The target was the bacterial growth inhibitor PemK: MTRFGMMLKRSDIVQIPFPFSDLTHQKRRPVLLLTAPDTFGDFLAAAVTSQAGHDDAILLQDDDIVEGRLPKASWIRATRLFSLNRDAVIVTLGNLKPEAFERIHGEICVRLGCKPCK

The starting binder was a nanobody of 125 residues: EVQLQASGGGFVQPGGSLRLSCAASGYTFGVLMVGWFRQAPGKEREFVSAINLVFDPETYYADSVKGRFTISRDNSKNTVYLQMNSLRAEDTATYYCAPIGIRSGSARVEFYDYWGQGTQVTVSS

This is the structural model for those sequences.
């Protein structure tokens, strides 16, 4: 309780639980926060993958990250968006630099068929 | 909440094939996968197959159906399919599709409680 709480914000990269092959175990998968959690703790996130070649993939370079690094080359899946609650977050891996986040956010907007917001 | 509706069941002879459909409606908050489950009379529900909705396409199968059943997704129709080939008498059951995800307030993946009406598959000569 008195320990330093995890303050989640847009541009954070975090791990969430995800089902494993027998559905009785789970593994951790990274996601990029597109919004800060709202008053109920819900936030919008984009999937992060280590597989190249997806049509909607936006390359995430090590220089795009403020602190830390991802263990593998990674891409943001611009059309794999979903909502989660802050209670699902296991750990924060790092966060994107402001300019990298704005670039990736803009690319997501283009792929979704909207104009980038300032 | 997401609502999933299974359809496509019927009567088939052993060795035959059926394709089940699972159509989604509503919002998909916290849903990571869609799973197929089945329940024969007098038995507990058992896992059949699942497909990843969020990350790279990954599919999962119970040992009893591997090589015979194929799960797939049509993103344009927001529908998941279960192609069942080489059907056997023991595949006779009511088949349900259900979301798999993370419930609010949990760090664990959980199965949702509401599975809707199932679709009957009967394999008989």
């Amino acid at each position: 309780m008195t320990r330093f709480g995890m303050m989640l914000k847009r541009s954070d990269i975090v791990q969430i639980p995800f089902p494993f092959s027998d559905l009785t175990h789970q593994k951790r998968r990274p996601v990029l926060l597109l919004t800060a959690p709202d008053t109920f703790g819900d936030f919008l996130a984009a999937a992060v993958t280590s597989q190249a070649g997806h049509d909607d993939a936006i390359l995430l370079q090590d220089d795009d990250i403020v602190e830390g690094r991802l263990p593998k080359a990674s891409w943001i899946r611009a059309t794999r968006l979903f909502s989660l609650n802050r209670d699902a977050v296991i750990v924060t891996l790092g966060n994107l630099k402001p300019e990298a986040f704005e670039r990736i956010h803009g690319e997501i907007c283009v792929r979704l068929g909207c104009k980038p917001c300032k | 909440e997401v609502q999933l509706q299974a359809s496509g069941g019927g009567f088939v002879q052993p060795g035959g094939s059926l394709r089940l459909s699972c159509a989604a409606s509503g919002y998909t908050f916290g849903v990571l996968m869609v799973g197929w489950f089945r329940q024969a009379p007098g038995k507990e529900r058992e896992f059949v197959s699942a497909i990843n909705l969020v990350f790279d396409p990954e599919t999962y199968y119970a040992d009893s159906v591997k090589g015979r059943f194929t799960i797939s997704r049509d993103n344009s129709k927001n529908t998941v399919y279960l192609q069942m080939n080489s059907l056997r008498a023991e595949d006779t059951a009511t088949y349900y599709c259900a979301p798999i995800g993370i419930r609010s307030g949990s760090a664990r993946v959980e199965f949702y409680d509401y599975w809707g009406q199932g679709t009957q598959v009967t394999v008989s000569s």

The site combined strands bearing the target's Ile16, Arg29, Asp42, Arg77 and Phe82, loops bearing Phe18, Phe20 and Arg80, and helical Asp87 and Ala88. Nothing here was measured: every structure and outcome is a computed prediction. Residues are numbered sequentially along each chain, without an antibody numbering scheme. The starting nanobody, the initial running best, had no reliably modelled position on PemK.

## Step 1: Position 108

Swapping Arg108 to Gly in the binder's CDR3 loop had a negative predicted effect. The swap removed a long, positive side chain, but neither version docked convincingly, so no contact could explain the result.

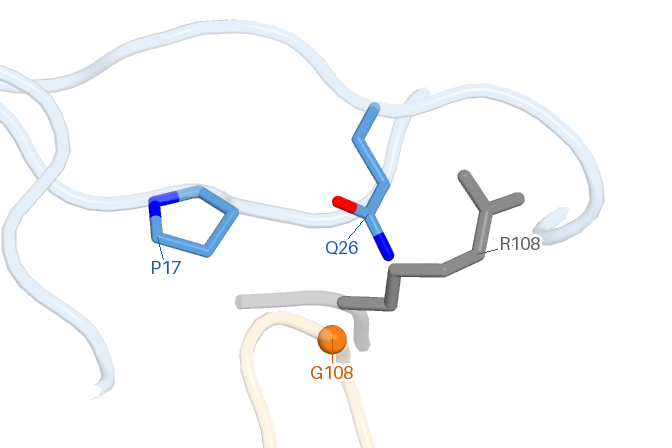
Arg108 to Gly near the target's Pro17 and Gln26, with the old side chain gray, the new one orange and target residues blue. Dashes in these pictures mark polar contacts in a single prediction; the discussion ignores those that don't recur across predictions.

## Step 2: Position 104

With Ser104 to Arg, also in CDR3, the design ranked far better and became the running best. The model now settled on a binding position, with Arg104 lying against the target's Asp42 and Asn85 and forming a salt bridge to Asp42. Arginine has the reach and positive charge that serine lacks, which probably helped anchor the loop.

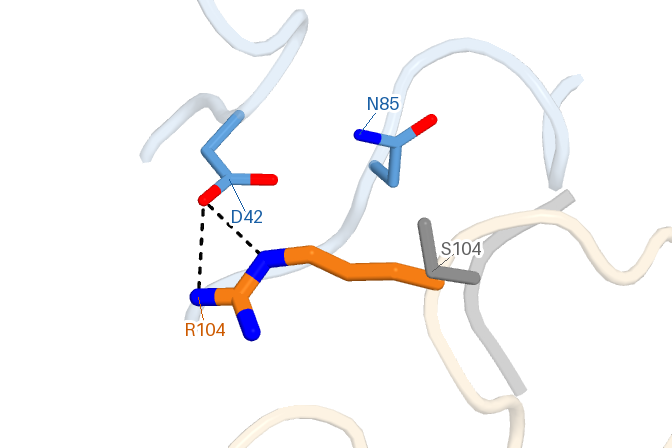
Ser104 to Arg beside the target's Asp42 and Asn85.

## Step 3: Positions 32, 106 and 107

Leu32 to Gln in CDR1, with Ser106 to His and Ala107 to Glu in CDR3, had a strongly negative predicted effect. The docking became uncertain again. Leu32 had rested on the target's Phe18 and Phe82, while the other two only grazed Asp87 and Ala88. A polar glutamine among aromatic rings was a plausible cause, as was a glutamate near Asp87, but the swaps were not separated.

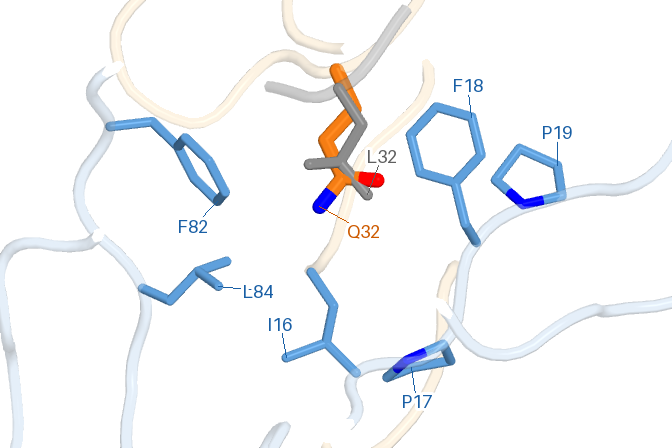
Leu32 to Gln near the target's Ile16, Phe18 and Phe82.

## Step 4: Position 57

Pro57 to Asp in CDR2 ranked better and was carried forward. Proline had only brushed the target's His54, whereas aspartate formed a salt bridge with its Arg80. That pairing apparently outweighed the loss of a bridge between the binder's Glu58 and the target's Lys27.

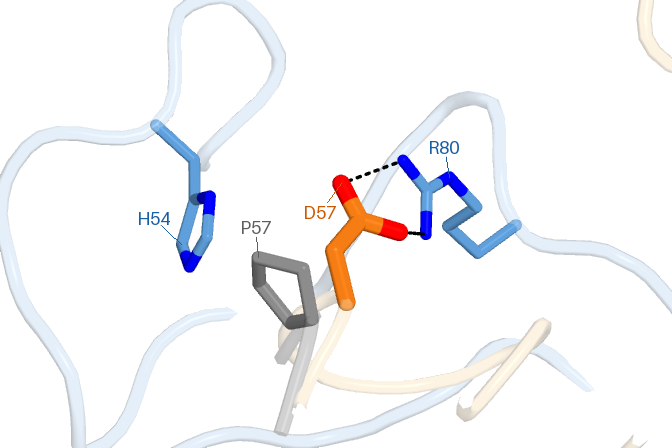
Pro57 to Asp near the target's His54 and Arg80.

## Step 5: Position 54

The predicted effect of Val54 to Glu in CDR2 was negative. Both side chains lay against the target's Phe82, and the binder's Phe55 now reached that ring too. The likely cost was placing a charge, which prefers water, against a hydrophobic surface.

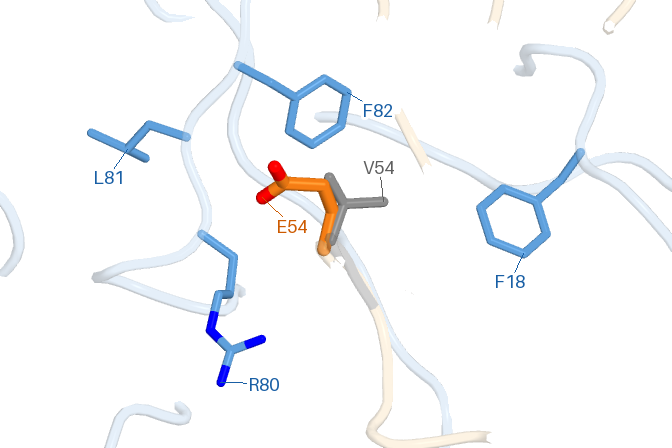
Val54 to Glu near the target's Phe18, Arg80 and Phe82.

## Step 6: Positions 32, 53 and 108

Together, Leu32 to Phe, Leu53 to Tyr in CDR2 and Arg108 to Gln ranked far worse. Leucine at 32 had touched the target's Ile16, Phe18 and Phe82, but phenylalanine kept only Phe18, suggesting a poorer fit. Tyr53 preserved a backbone hydrogen bond to the target's Arg80. Gln108 gained a hydrogen bond to the target's Gln26, while the binder's Val109 lost its own. No single swap could be blamed.

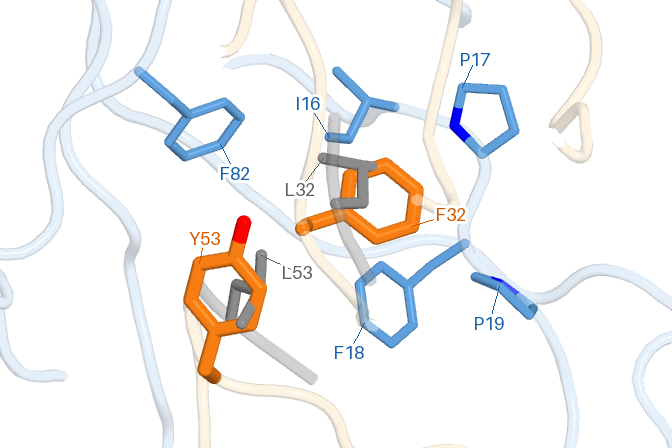
Leu32 to Phe and Leu53 to Tyr, with the target's Ile16, Phe18 and Phe82.

## Step 7: Position 106

Ser106 to Arg left the ranking about the same, and the running best stood. Like serine, arginine merely skimmed the target's Asp87 and Ala88. It formed no salt bridge, so being near an acid was apparently not enough.

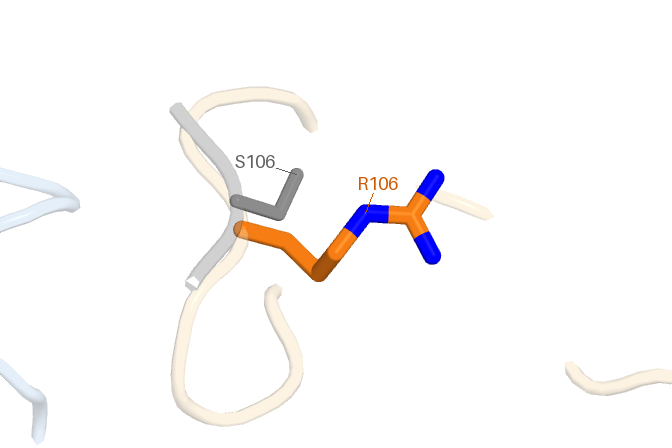
Ser106 to Arg, with no target residue close enough to draw.

## Step 8: Positions 57, 104 and 111

The combination of Asp57 to Gly, Arg104 to Leu and, in CDR3, Phe111 to Asn had a large negative predicted effect. None of the new residues held a lasting contact. The salt bridges to the target's Arg80 and Asp42 vanished, as did packing on its Leu23, and the binder's Phe29 left Asp42, Leu84 and Asn85. Losing the charge pairs probably mattered, though each swap's share was unknown.

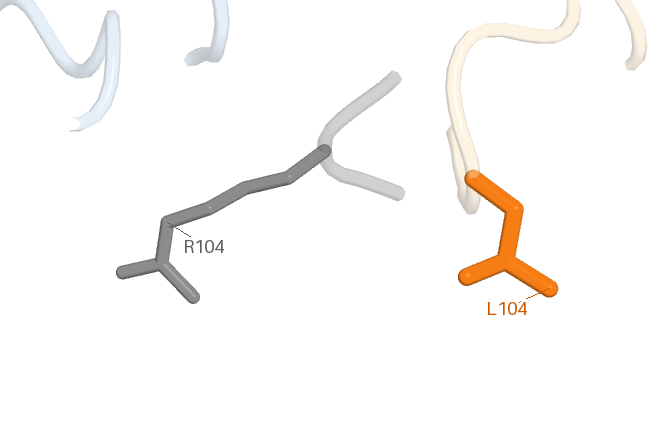
Arg104 to Leu, with the old binder laid onto the new pose and no target residue close enough to draw.

## Step 9: Position 52

Changing Asn52 to Tyr in CDR2 made the design rank far worse. Tyrosine kept the contact with the target's Phe18 and added a hydrogen bond to the backbone of its Pro19, but the binder's Met33 lost touch with Phe18. The big ring may have crowded its neighbours, although the contacts alone did not explain so large a drop.

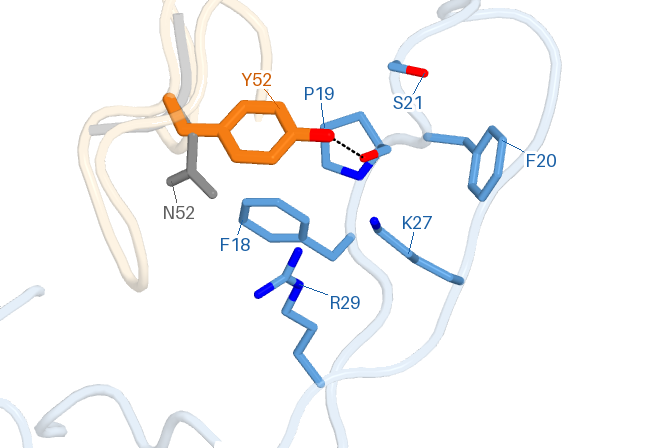
Asn52 to Tyr near the target's Phe18, Pro19 and Phe20.

## Step 10: Positions 105 and 109

Gly105 to Met and Val109 to Ile, both in CDR3, were strongly negative in predicted effect. Gly105 had made a backbone hydrogen bond to the target's Asp87, which methionine hardly reached. Ile109 kept valine's packing on the target's Pro17, Phe18, Pro19 and Gln26 but lost the backbone hydrogen bond to Gln26. A backbone bond between the binder's Gly30 and the target's Ser83 also went. The added bulk of either swap may have shifted the loops.

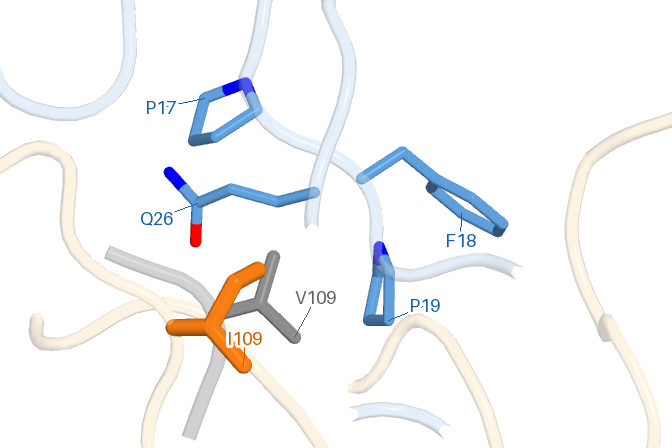
Val109 to Ile against the target's Pro17, Phe18, Pro19 and Gln26.

## Step 11: Position 108

Arg108 to Lys was essentially neutral in predicted effect and was not kept. Arginine had sat loosely by the target's Pro17 and Gln26, and lysine just grazed Gln26. Exchanging positive side chains at the edge of the interface seemed to matter little.

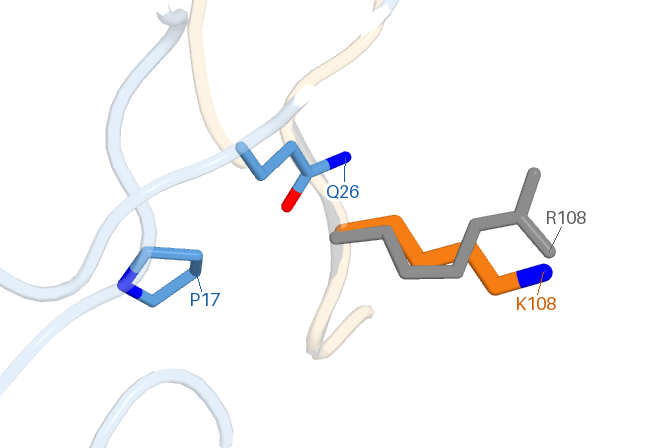
Arg108 to Lys near the target's Pro17 and Gln26.

## Step 12: Positions 52, 54 and 58

The CDR2 swaps Asn52 to Asp, Val54 to Ile and Glu58 to Asp ranked better, and all joined the running best. Asp52 stayed on the target's Phe18. Ile54 kept valine's contact with the target's Phe82 and added a backbone hydrogen bond to its Arg80. The shorter Asp58 gave up a salt bridge to the target's Arg29 and only brushed Gln51. A snugger fit at 54 was one possible explanation, but the credit belonged to the set.

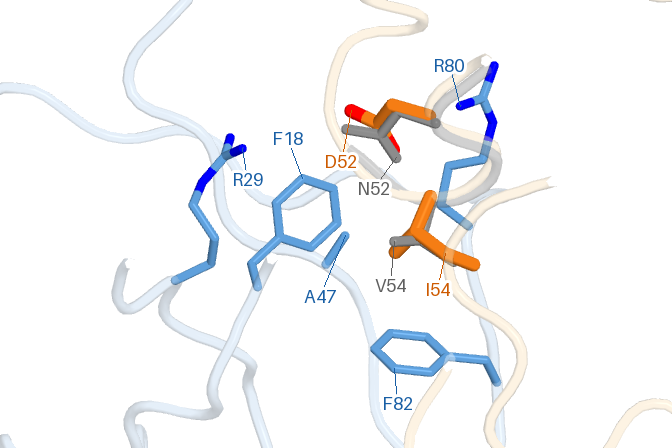
Val54 to Ile and Asn52 to Asp near the target's Phe18, Arg80 and Phe82.

## Step 13: Position 30

For Gly30 to Tyr in CDR1, the predicted effect was negative. Glycine's backbone had hydrogen-bonded to that of the target's Ser83. Tyrosine instead bonded to the target's Asp42 and covered Ser83, Leu84 and Asn85, while the binder's Phe29 lost Asp42, Ser83 and Leu84. The new ring seemed to displace a neighbour already doing that job.

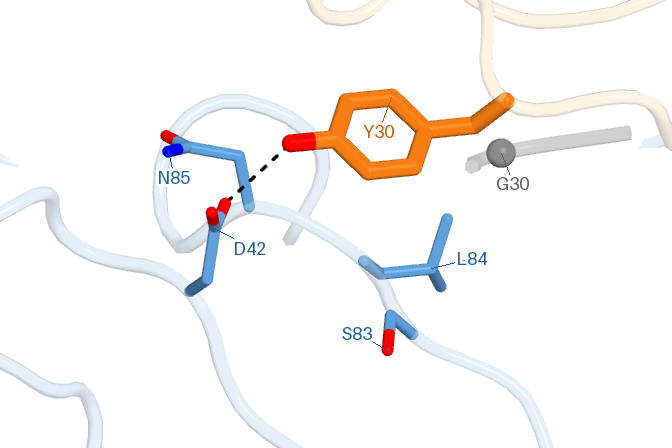
Gly30 to Tyr beside the target's Asp42, Ser83, Leu84 and Asn85.

## Step 14: Positions 52 and 54

Asp52 to Asn with Ile54 to Asp ranked far worse. Position 52 still touched the target's Phe18. Asp54 lay against the target's Arg80 and Phe82 without forming a salt bridge, and its backbone hydrogen bond moved from Arg80 to Arg77. The binder's Leu32 also lost the target's Phe82. Since Asn52 had served in earlier running bests, the acid at 54 was the likelier culprit, echoing step 5.

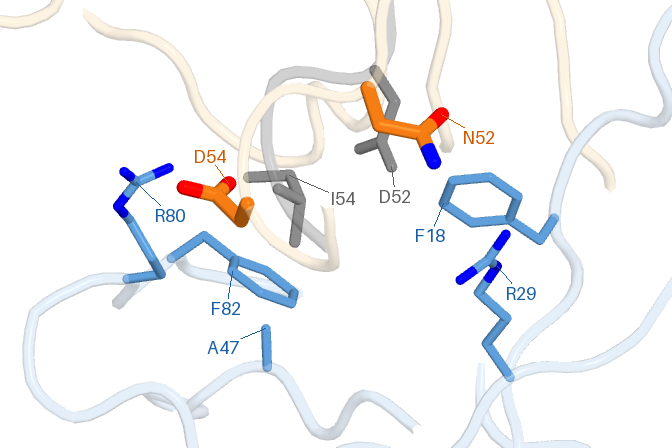
Ile54 to Asp and Asp52 to Asn near the target's Phe18, Arg80 and Phe82.

## Step 15: Positions 57, 104 and 108

Combining Asp57 to Glu, Arg104 to Ser and Arg108 to Gly gave a negative predicted effect. The longer Glu57 bridged to the target's Arg77 as well as Arg80, but Ser104 lost the salt bridge to the target's Asp42. Gly108 remained marginal, and the binder's Ile54 and Val109 lost backbone hydrogen bonds. Step 2 pointed to the missing Arg104 as a cost, though the other swaps may have contributed.

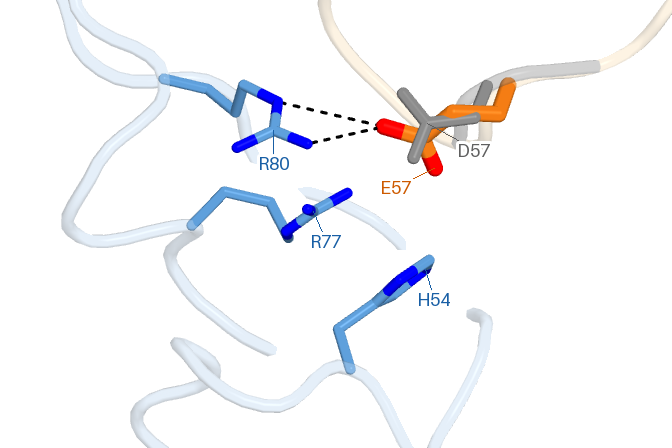
Asp57 to Glu near the target's His54, Arg77 and Arg80.

## Step 16: Positions 55 and 111

With Phe55 to Asn in CDR2 and Phe111 to Ile, the design ranked worse. Phe55 had nestled among the target's Phe18, Arg29, Val31, Ala47 and Val48. Asparagine retained only Arg29 and a backbone hydrogen bond to Arg77, probably leaving this largely hydrophobic pocket underfilled. Ile111 lost the target's Leu23, although the binder's Phe37 and Ile100 picked it up.

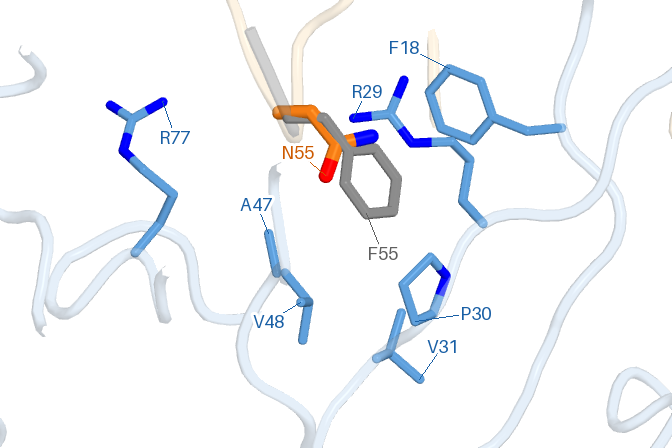
Phe55 to Asn among the target's Phe18, Arg29, Val31, Ala47 and Val48.

## Step 17: Position 55

On its own, Phe55 to Val had a negative predicted effect. Valine kept the backbone bond to the target's Arg77 and touched Phe18, Arg29 and Thr49, but no longer reached Val31, Ala47 or Val48. Being hydrophobic was apparently insufficient here without the size to fill the pocket.

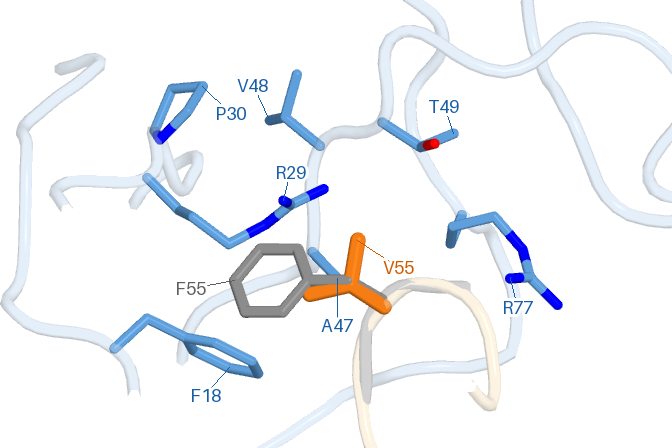
Phe55 to Val near the target's Phe18, Arg29 and Thr49.

## Step 18: Positions 55 and 111

Phe55 to Trp, paired with Phe111 to Met, ranked better and became the running best. Tryptophan held the target's Phe18, Arg29, Val31, Ala47 and Arg77, gave up Val48, and extended to Ile16 and Phe82. It also hydrogen-bonded to the backbone of the target's Pro30, something phenylalanine's ring cannot do. Met111 lost the target's Leu23 and made no persistent contact. Fuller packing at 55 was the likelier source of the gain, though that swap was never tried alone.

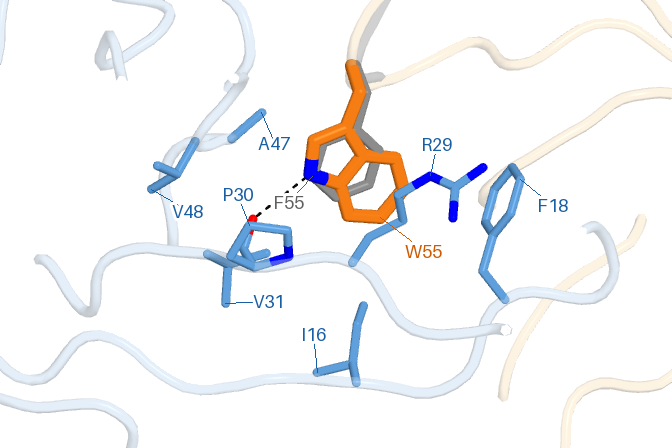
Phe55 to Trp among the target's Ile16, Phe18, Arg29, Pro30, Val31 and Ala47.

## The resulting design

The overall best came from step 18: EVQLQASGGGFVQPGGSLRLSCAASGYTFGVLMVGWFRQAPGKEREFVSAIDLIWDDDTYYADSVKGRFTISRDNSKNTVYLQMNSLRAEDTATYYCAPIGIRRGSARVEMYDYWGQGTQVTVSS

It carried Asp52, Ile54, Trp55, Asp57, Asp58, Arg104 and Met111 as its changes, ranked far better than the start and had a confidently modelled interface.

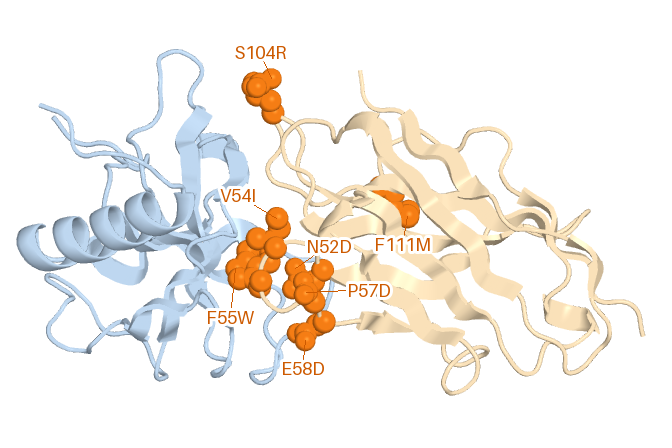
The final complex, with the target pale blue, the binder pale orange and side chains that differ from the start as orange spheres.

## What PemK wants from a binder

The predictions favored a hydrophobic core on the target's Ile16, Phe18 and Phe82. That meant a large aromatic residue at binder position 55, with tryptophan in the best design, and aliphatic side chains such as Leu32 and Ile54. The binder's Met33, Phe47 and Tyr60 extended the packing over the target's Phe20, while its Ile102 and Val109 covered the target's Pro17.

Around that core, they favored complementary charges: arginine at binder position 104 for the target's Asp42, and aspartate at 57 for the target's Arg80. Each improved the ranking as a lone swap. Binder positions 106 and 108 offered little in the variants tried.

The predictions argued against acids at binder position 54, small side chains at 55 and bulky rings at 30 or 52. More tentatively, they favored leaving the binder's Leu32, Gly105 and Val109 alone. New contacts were no guarantee of a better ranking, especially when a neighbour lost its hold to make room for them.